The target is a HEAT repeat domain-containing protein from Thiomonas. Its binding site is a mostly helical surface, with a hydrophobic patch bordered by charged residues and an N-terminal segment to one side.

Target sequence: MGERSAFQYCTWCFAEIPLDAQVCPDCGTNLDDYARHTPYPDRLIHALHHPLSETRMGAIIALGKQADPHTIGALADCALEHDGDVIEGLEILHSLAEMPAGDPLLKAALQRLAEQHPAHAVRTREQSLLQTHRQTDRAD

Starting minibinder, 77 residues: SESEKILEFLLEAIRKIYEILAELGLRWEVIEVEIGEDEDGNEIIESVLFRVMDSSDKTLFYLIVDNNGNVEVIPAQ

Co-folded model of the target and the binder:
Amino acid sequence: MGERSAFQYCTWCFAEIPLDAQVCPDCGTNLDDYARHTPYPDRLIHALHHPLSETRMGAIIALGKQADPHTIGALADCALEHDGDVIEGLEILHSLAEMPAGDPLLKAALQRLAEQHPAHAVRTREQSLLQTHRQTDRAD
Amino acid sequence: SESEKILEFLLEAIRKIYEILAELGLRWEVIEVEIGEDEDGNEIIESVLFRVMDSSDKTLFYLIVDNNGNVEVIPAQ
């Protein structure tokens, strides 16, 4: 009842695989080769699709710390892809707030989430951030 | 607003809990978000219930984090 054999997730296809697997039996990915040859930022963006919310949360936080505007779309997509997870949506908003304040992609992403996210708490927080962002008082 | 400050406080508490659980090698998931209203009738998050598990998905305990920063540990059944 809730207990099962220990496992890991394939870093590419996210299948549940044996802890000792070096090659994913479902997709054929060599796990060590993926880690060595895929740049860290790309691995973070890919991890936004991870089945576990705690793993997605780690990627969300790290992307916010990088504050690279090229990741804004991926973060917004993640919030809408996992829209039943209110806390995840709010953490994505925190990471988006770390992006450069004047970026038009940021404003578009905040607007999209304010219009489309099913959770009232997320939509309300987006509108508050849009007001703050419009004033451009955030220093970096 | 006061509601926004309370939300930011709750989210900061949750972030710290996540970091502690990760350092301990524990897994977690949100299983319930309790919604209430502020004095103006706006929806607010009153508390969040976490299930904390080991690597075998066995429930070890639950956490309730409320919007006052209180954390309660509830033993698994």

Target M57, I61, I87 and L90 form the patch, and target E54, E91 and R125 supply charges around it. Below, residues belong to the binder unless marked as the target's. All structures and outcomes here are computed predictions, and none has been checked by experiment. Each mutant is compared with the parent, the best design so far, and its mutations are kept only if it replaces that parent.

Q: How does L11Y+Y18M, in helix 1, compare with the start?

A: It comes out behind in the prediction, with no reliable bound arrangement. In the parent, L11 rests on target L90, while Y18 lies against target M57 and I61 and hydrogen-bonds to the nearby target backbone. Disturbing either position could be responsible.

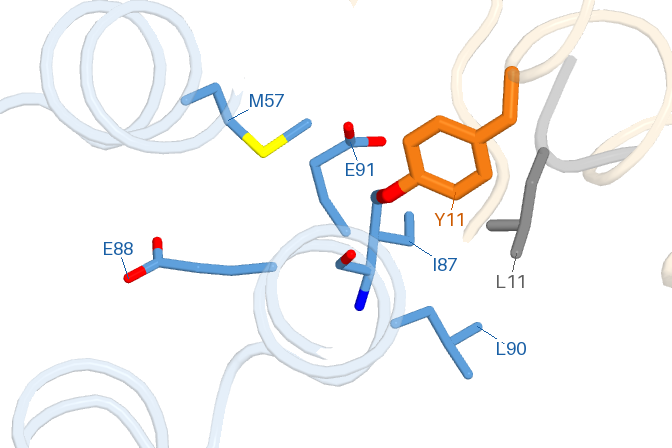
L11Y is shown with the old side chain in gray, the new one in orange and target residues, including I87, L90 and E91, in blue. In every panel, a dashed line is a polar contact in that particular model; the text follows the consensus of the predictions, so the two can differ.

Q: What does the loop mutation D57P do?

A: It is predicted to be neutral. Neither residue holds a lasting contact with the target, and Y18 loses touch with target G58 at no apparent cost.

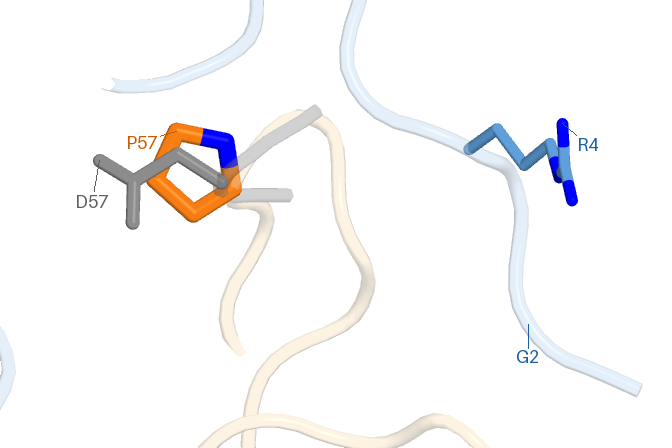
D57P is shown with target G2 and R4.

Q: How does E8D+S55K, in helix 1 and a loop, fare?

A: It scores above the parent and replaces it. The shorter D8 keeps the salt bridge to target R125, while K55 gives up a faint contact with target A6. These contacts do not explain the gain.

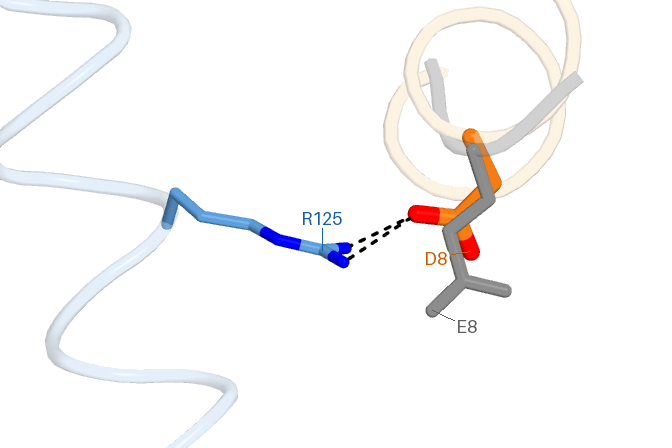
E8D appears beside target R125.

Q: What follows from E29L in strand 1?

A: It is predicted to impair binding. E29 only grazes target S53, yet the mutant cannot be placed with confidence, so the contacts offer little explanation.

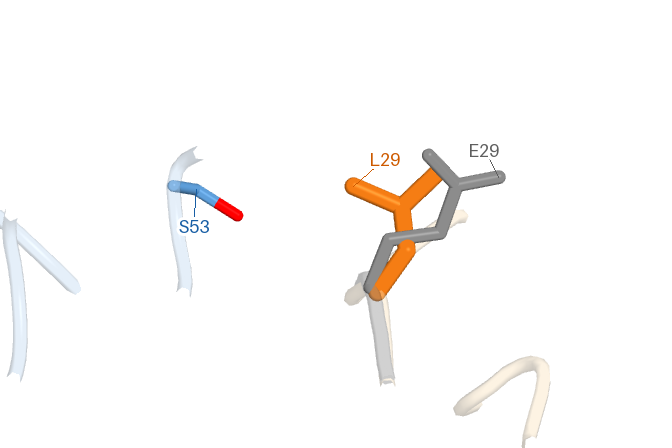
E29L is overlaid on the parent's pose near target S53.

Q: What about L7F+L11F+E43D, in helix 1 and strand 2?

A: The calculation strongly disfavors it and finds no dependable pose. Both leucines pack against target L90 in the parent, and E43 against target H120. The rings may crowd the helix interface, though the shorter acid could also contribute.

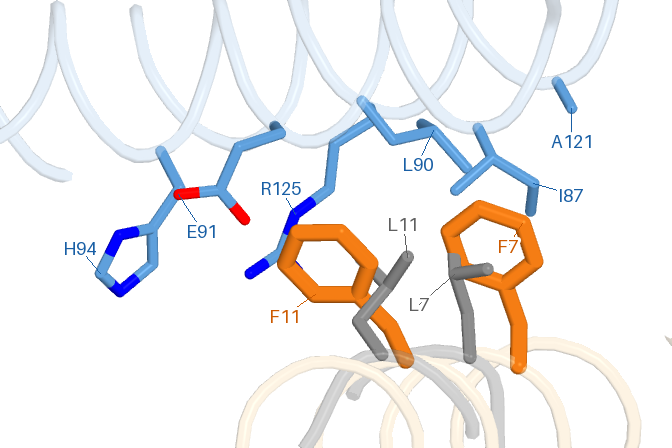
L7F and L11F are drawn with target residues including L90, H94 and R125.

Q: Where does D8S+R15L, in helix 1, rank?

A: It scores far below the parent, without a convincing pose. Neither new side chain is charged, so the salt bridges from D8 to target R125 and from R15 to target E91 cannot form. Together they probably help position the helix.

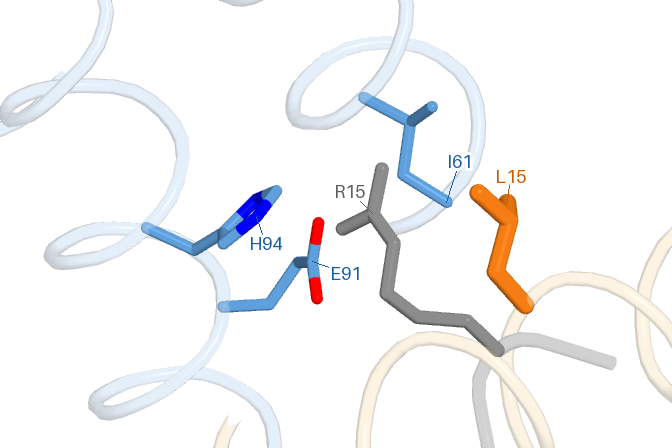
R15L is shown with target I61, E91 and H94.

Q: What is the effect of Y18I in helix 1?

A: It is predicted to improve binding greatly and becomes the parent. Y18 leans on target I61, whereas I18 just brushes target M57. A compact aliphatic group may fit this hydrophobic spot better than a large phenol, although the contacts alone do not explain so large a gain.

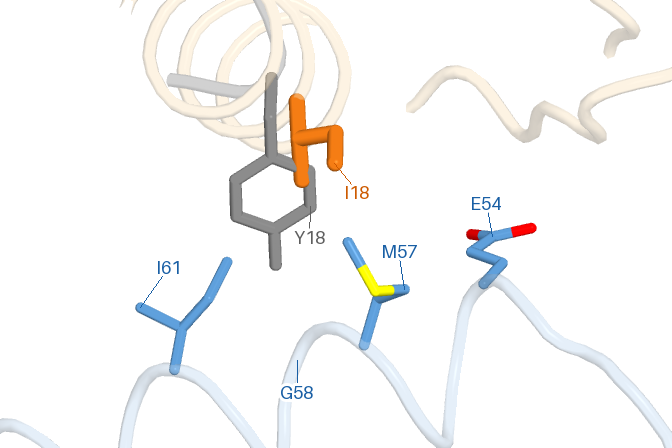
Y18I appears with target E54, M57, G58 and I61.

Q: How does I6K+S56N, in helix 1 and a loop, compare?

A: It comes out ahead in the prediction and is the new parent. Position 6 stays off the interface, N56 loses serine's hydrogen bond to the backbone of target R4, and I18 now meets target I61. Neither mutation can be credited individually.

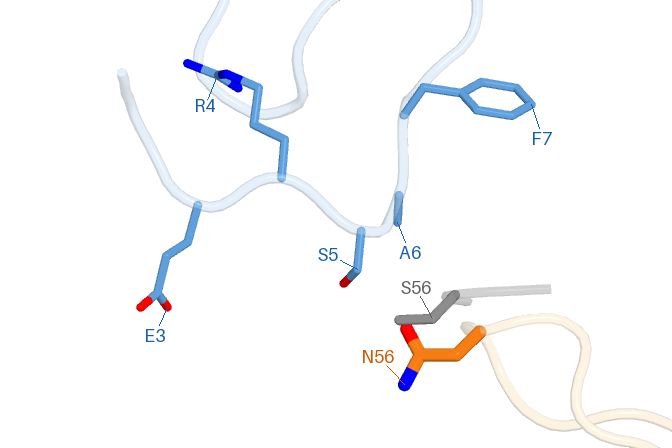
S56N is drawn beside target residues E3 through F7.

Q: What happens with I18Y+W28Y+N56D, spanning helix 1, strand 1 and a loop?

A: It is predicted to be strongly deleterious. The binder shifts, and positions 18 and 28 both lose target M57, although the backbone hydrogen bond from position 28 to target E54 survives. D56 makes no lasting contact. Poorer coverage of the methionine is a plausible cause.

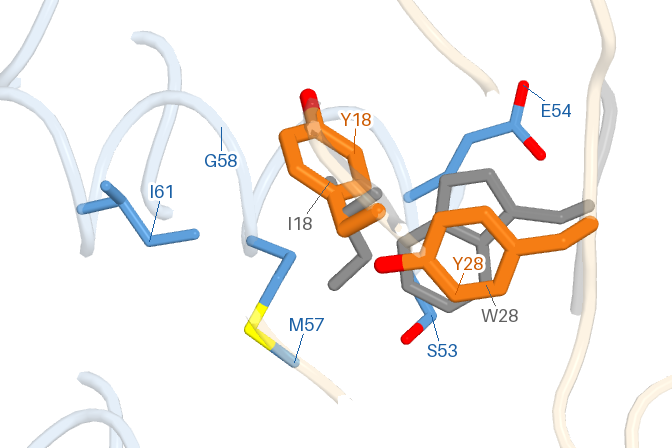
I18Y and W28Y are shown with target residues including E54, M57 and I61.

Q: How does R15N+E43L+V48K, in helix 1 and strand 2, perform?

A: It falls far behind in the prediction, and its placement is uncertain. In the parent, R15 engages target I61, E91 and H94, E43 hydrogen-bonds to target H120, and V48 touches target I87. Removing polar partners and putting a charge beside the patch could each hurt.

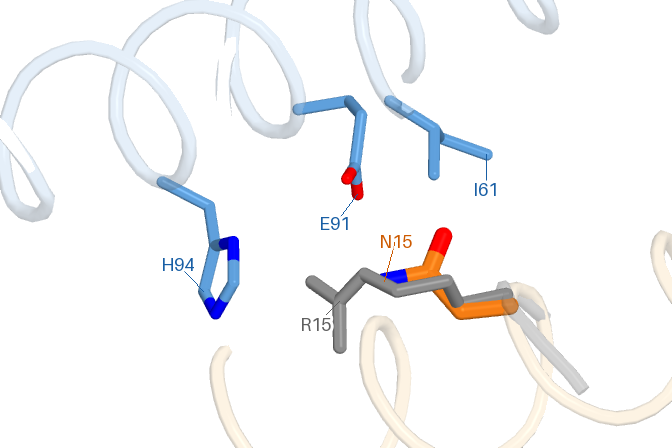
R15N is overlaid on the parent's pose with target I61, E91 and H94.

Q: What does the loop reversion N56S do alone?

A: It scores about level with the parent, so N56 stays. The serine only skims target E3, R4 and S5, and R27 loses its packing against target E54.

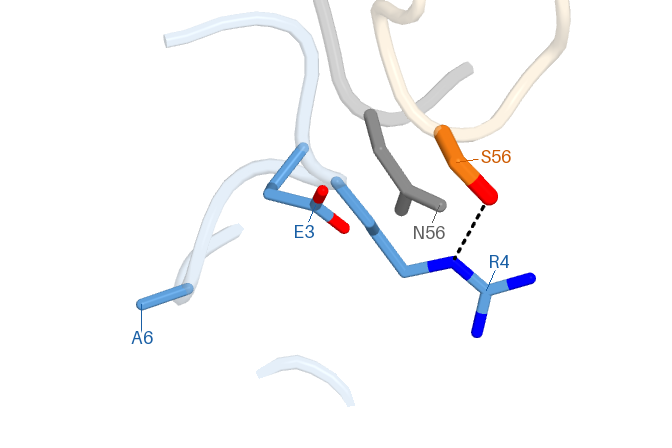
N56S appears with target E3, R4 and A6.

Q: What about D8S+R27M, in helix 1 and strand 1?

A: It is predicted to impair binding severely, and no trustworthy pose emerges. The mutations remove the charges that pair with target R125 and E54, again suggesting that salt bridges around the patch help anchor the binder.

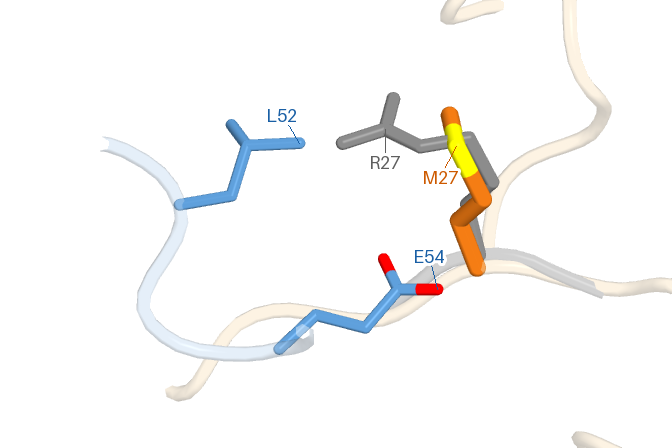
R27M is overlaid on the parent's pose near target L52 and E54.

Q: Where does V30I+I35F+N56S, in strand 1 and a loop, rank?

A: It is favored by the calculation and becomes the parent. The larger I30 reaches target I87, and F35 lightly touches target V86. The loop also engages: S56 meets target R4, K55 forms a backbone hydrogen bond with target F7, and D57 pairs with target R4 while resting on target F7. Since N56S alone is neutral, the strand mutations probably contribute.

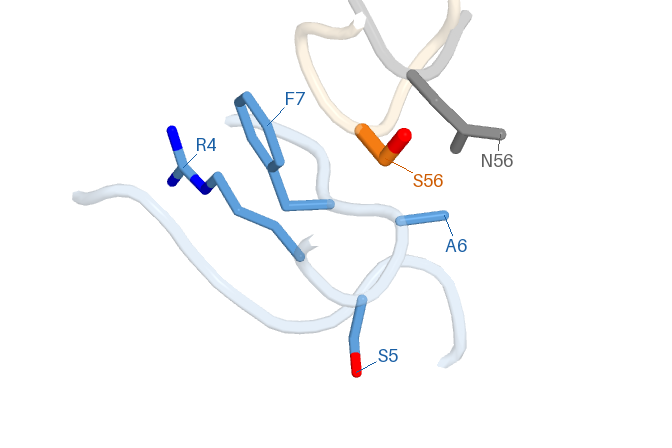
N56S is drawn with target R4, S5, A6 and F7.

Q: What follows from W28T+S56L, in strand 1 and a loop?

A: The mutant scores far below the parent. T28 loses tryptophan's packing against target M57 and the backbone hydrogen bond to target E54, while the loop releases target R4 and F7. Either loss could matter.

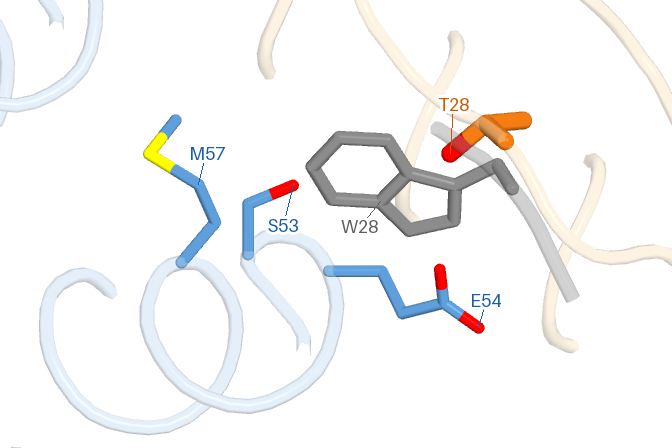
W28T is shown with target S53, E54 and M57.

Q: How does I14L+I18H+I30Q, in helix 1 and strand 1, fare?

A: It is strongly disfavored by the calculation. L14 and Q30 still meet target I87, H18 still meets target M57, and Q30 adds a hydrogen bond to target D85, but the loop loses target F7. Side-chain shape and polarity on the patch may matter beyond simple contact.

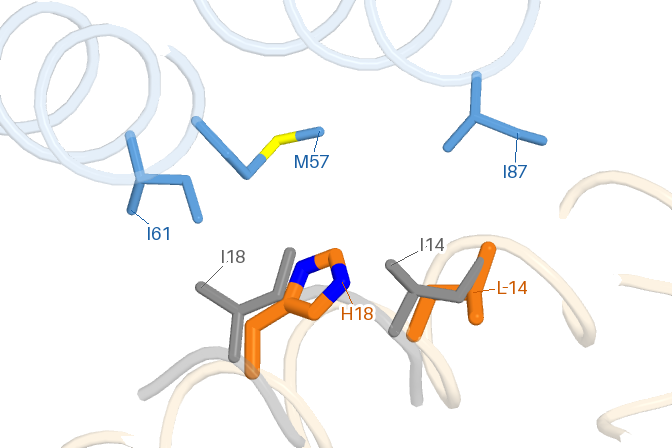
I14L and I18H appear with target M57, I61 and I87.

Q: What is the effect of D8K+V33E, in helix 1 and strand 1?

A: It is predicted to be deleterious. K8 loses the bridge to target R125, and E33, while packing against target I87, sits near the like charge of target D85. Repulsion may act at both positions. Contacts with target R4, M57 and K65 also drop out.

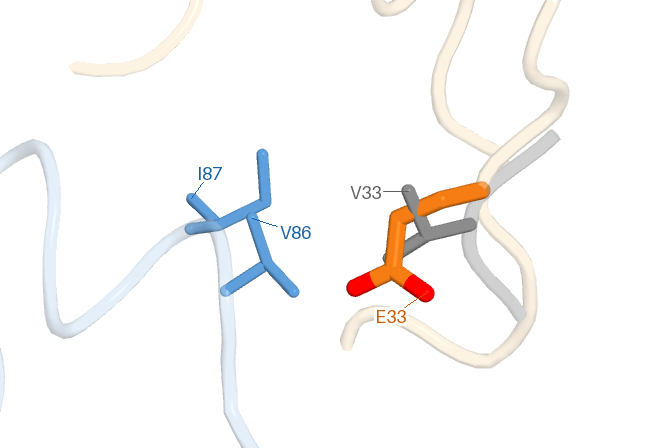
V33E is drawn beside target V86 and I87.

Q: How does R27Y+K55V, in strand 1 and a loop, compare?

A: It comes out far behind in the prediction. Y27 still lies against target E54 but cannot form a salt bridge, and V55 loses the backbone bond to target F7. D57 and I18 also lose contacts, so the cause may be shared.

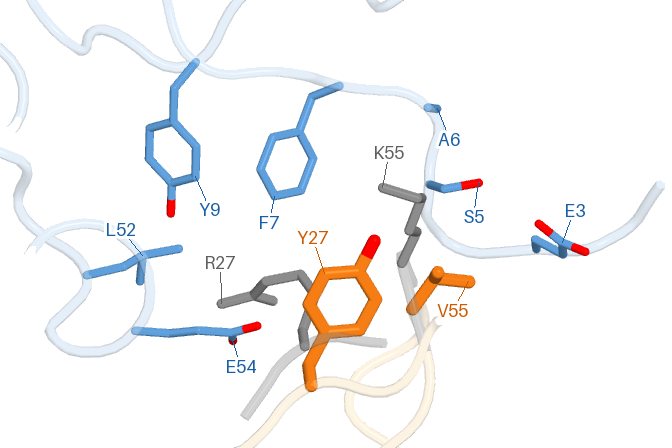
R27Y and K55V are shown with target residues including F7, L52 and E54.

Q: What happens with E29K+A76P, in strand 1 and near the C-terminus?

A: The prediction is essentially unchanged, and the parent stays. Neither position holds the target. R27 trades its bridge to target E54 for contacts with target F7, which may compensate.

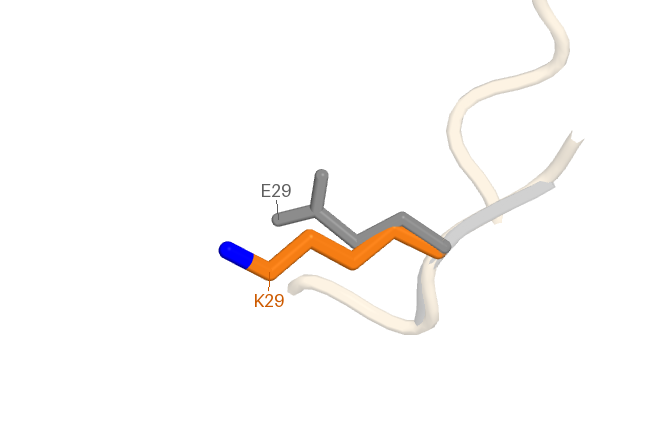
E29K is shown with no target residue near enough to draw.

Q: What does I30K+G69L, in strands 1 and 4, do?

A: It is predicted to be neutral and is not kept. K30 still packs against target I87 and adds a salt bridge to target D85 and a hydrogen bond to target S53, while L69 stays off the interface. The new bonds may only offset the cost of partly burying a charge.

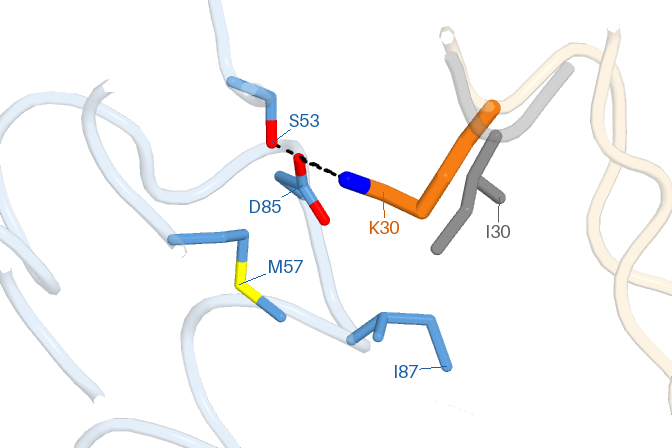
I30K appears with target S53, M57, D85 and I87.

The best design overall carries I6K+E8D+Y18I+V30I+I35F+S55K. It scores far above the start and has a confidently predicted interface.

Final sequence: SESEKKLDFLLEAIRKIIEILAELGLRWEIIEVEFGEDEDGNEIIESVLFRVMDKSDKTLFYLIVDNNGNVEVIPAQ

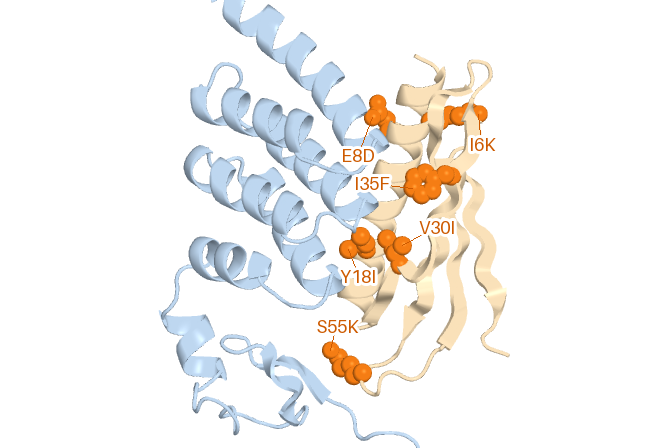
The final complex is shown with the target in pale blue, the binder in pale orange and side chains that differ from the start as orange spheres.

The predictions favor a binder that covers the hydrophobic patch largely with aliphatic side chains: L7 and L11 on target L90, and I14, I30 and V48 on target I87, though position 30 also tolerates lysine. Near target M57, they favor tryptophan at 28 and isoleucine at 18, where the advantage over tyrosine is the clearest single-mutation gain.

Around the patch, they favor complementary charges: acids at 8, 19 and 57 facing target R125, K65 and R4, and arginines at 15 and 27 facing target E91 and E54. E4 on target S128, E43 on target H120 and the K55 backbone on target F7 extend the interface.

The calculations argue against aromatic rings at 7, 11 and 18, smaller residues at 28, leucine at 29, an acid near target D85, and removing or reversing the charges at 8, 15 and 27. Most of these warnings come from combined mutations, so each position's share remains an inference.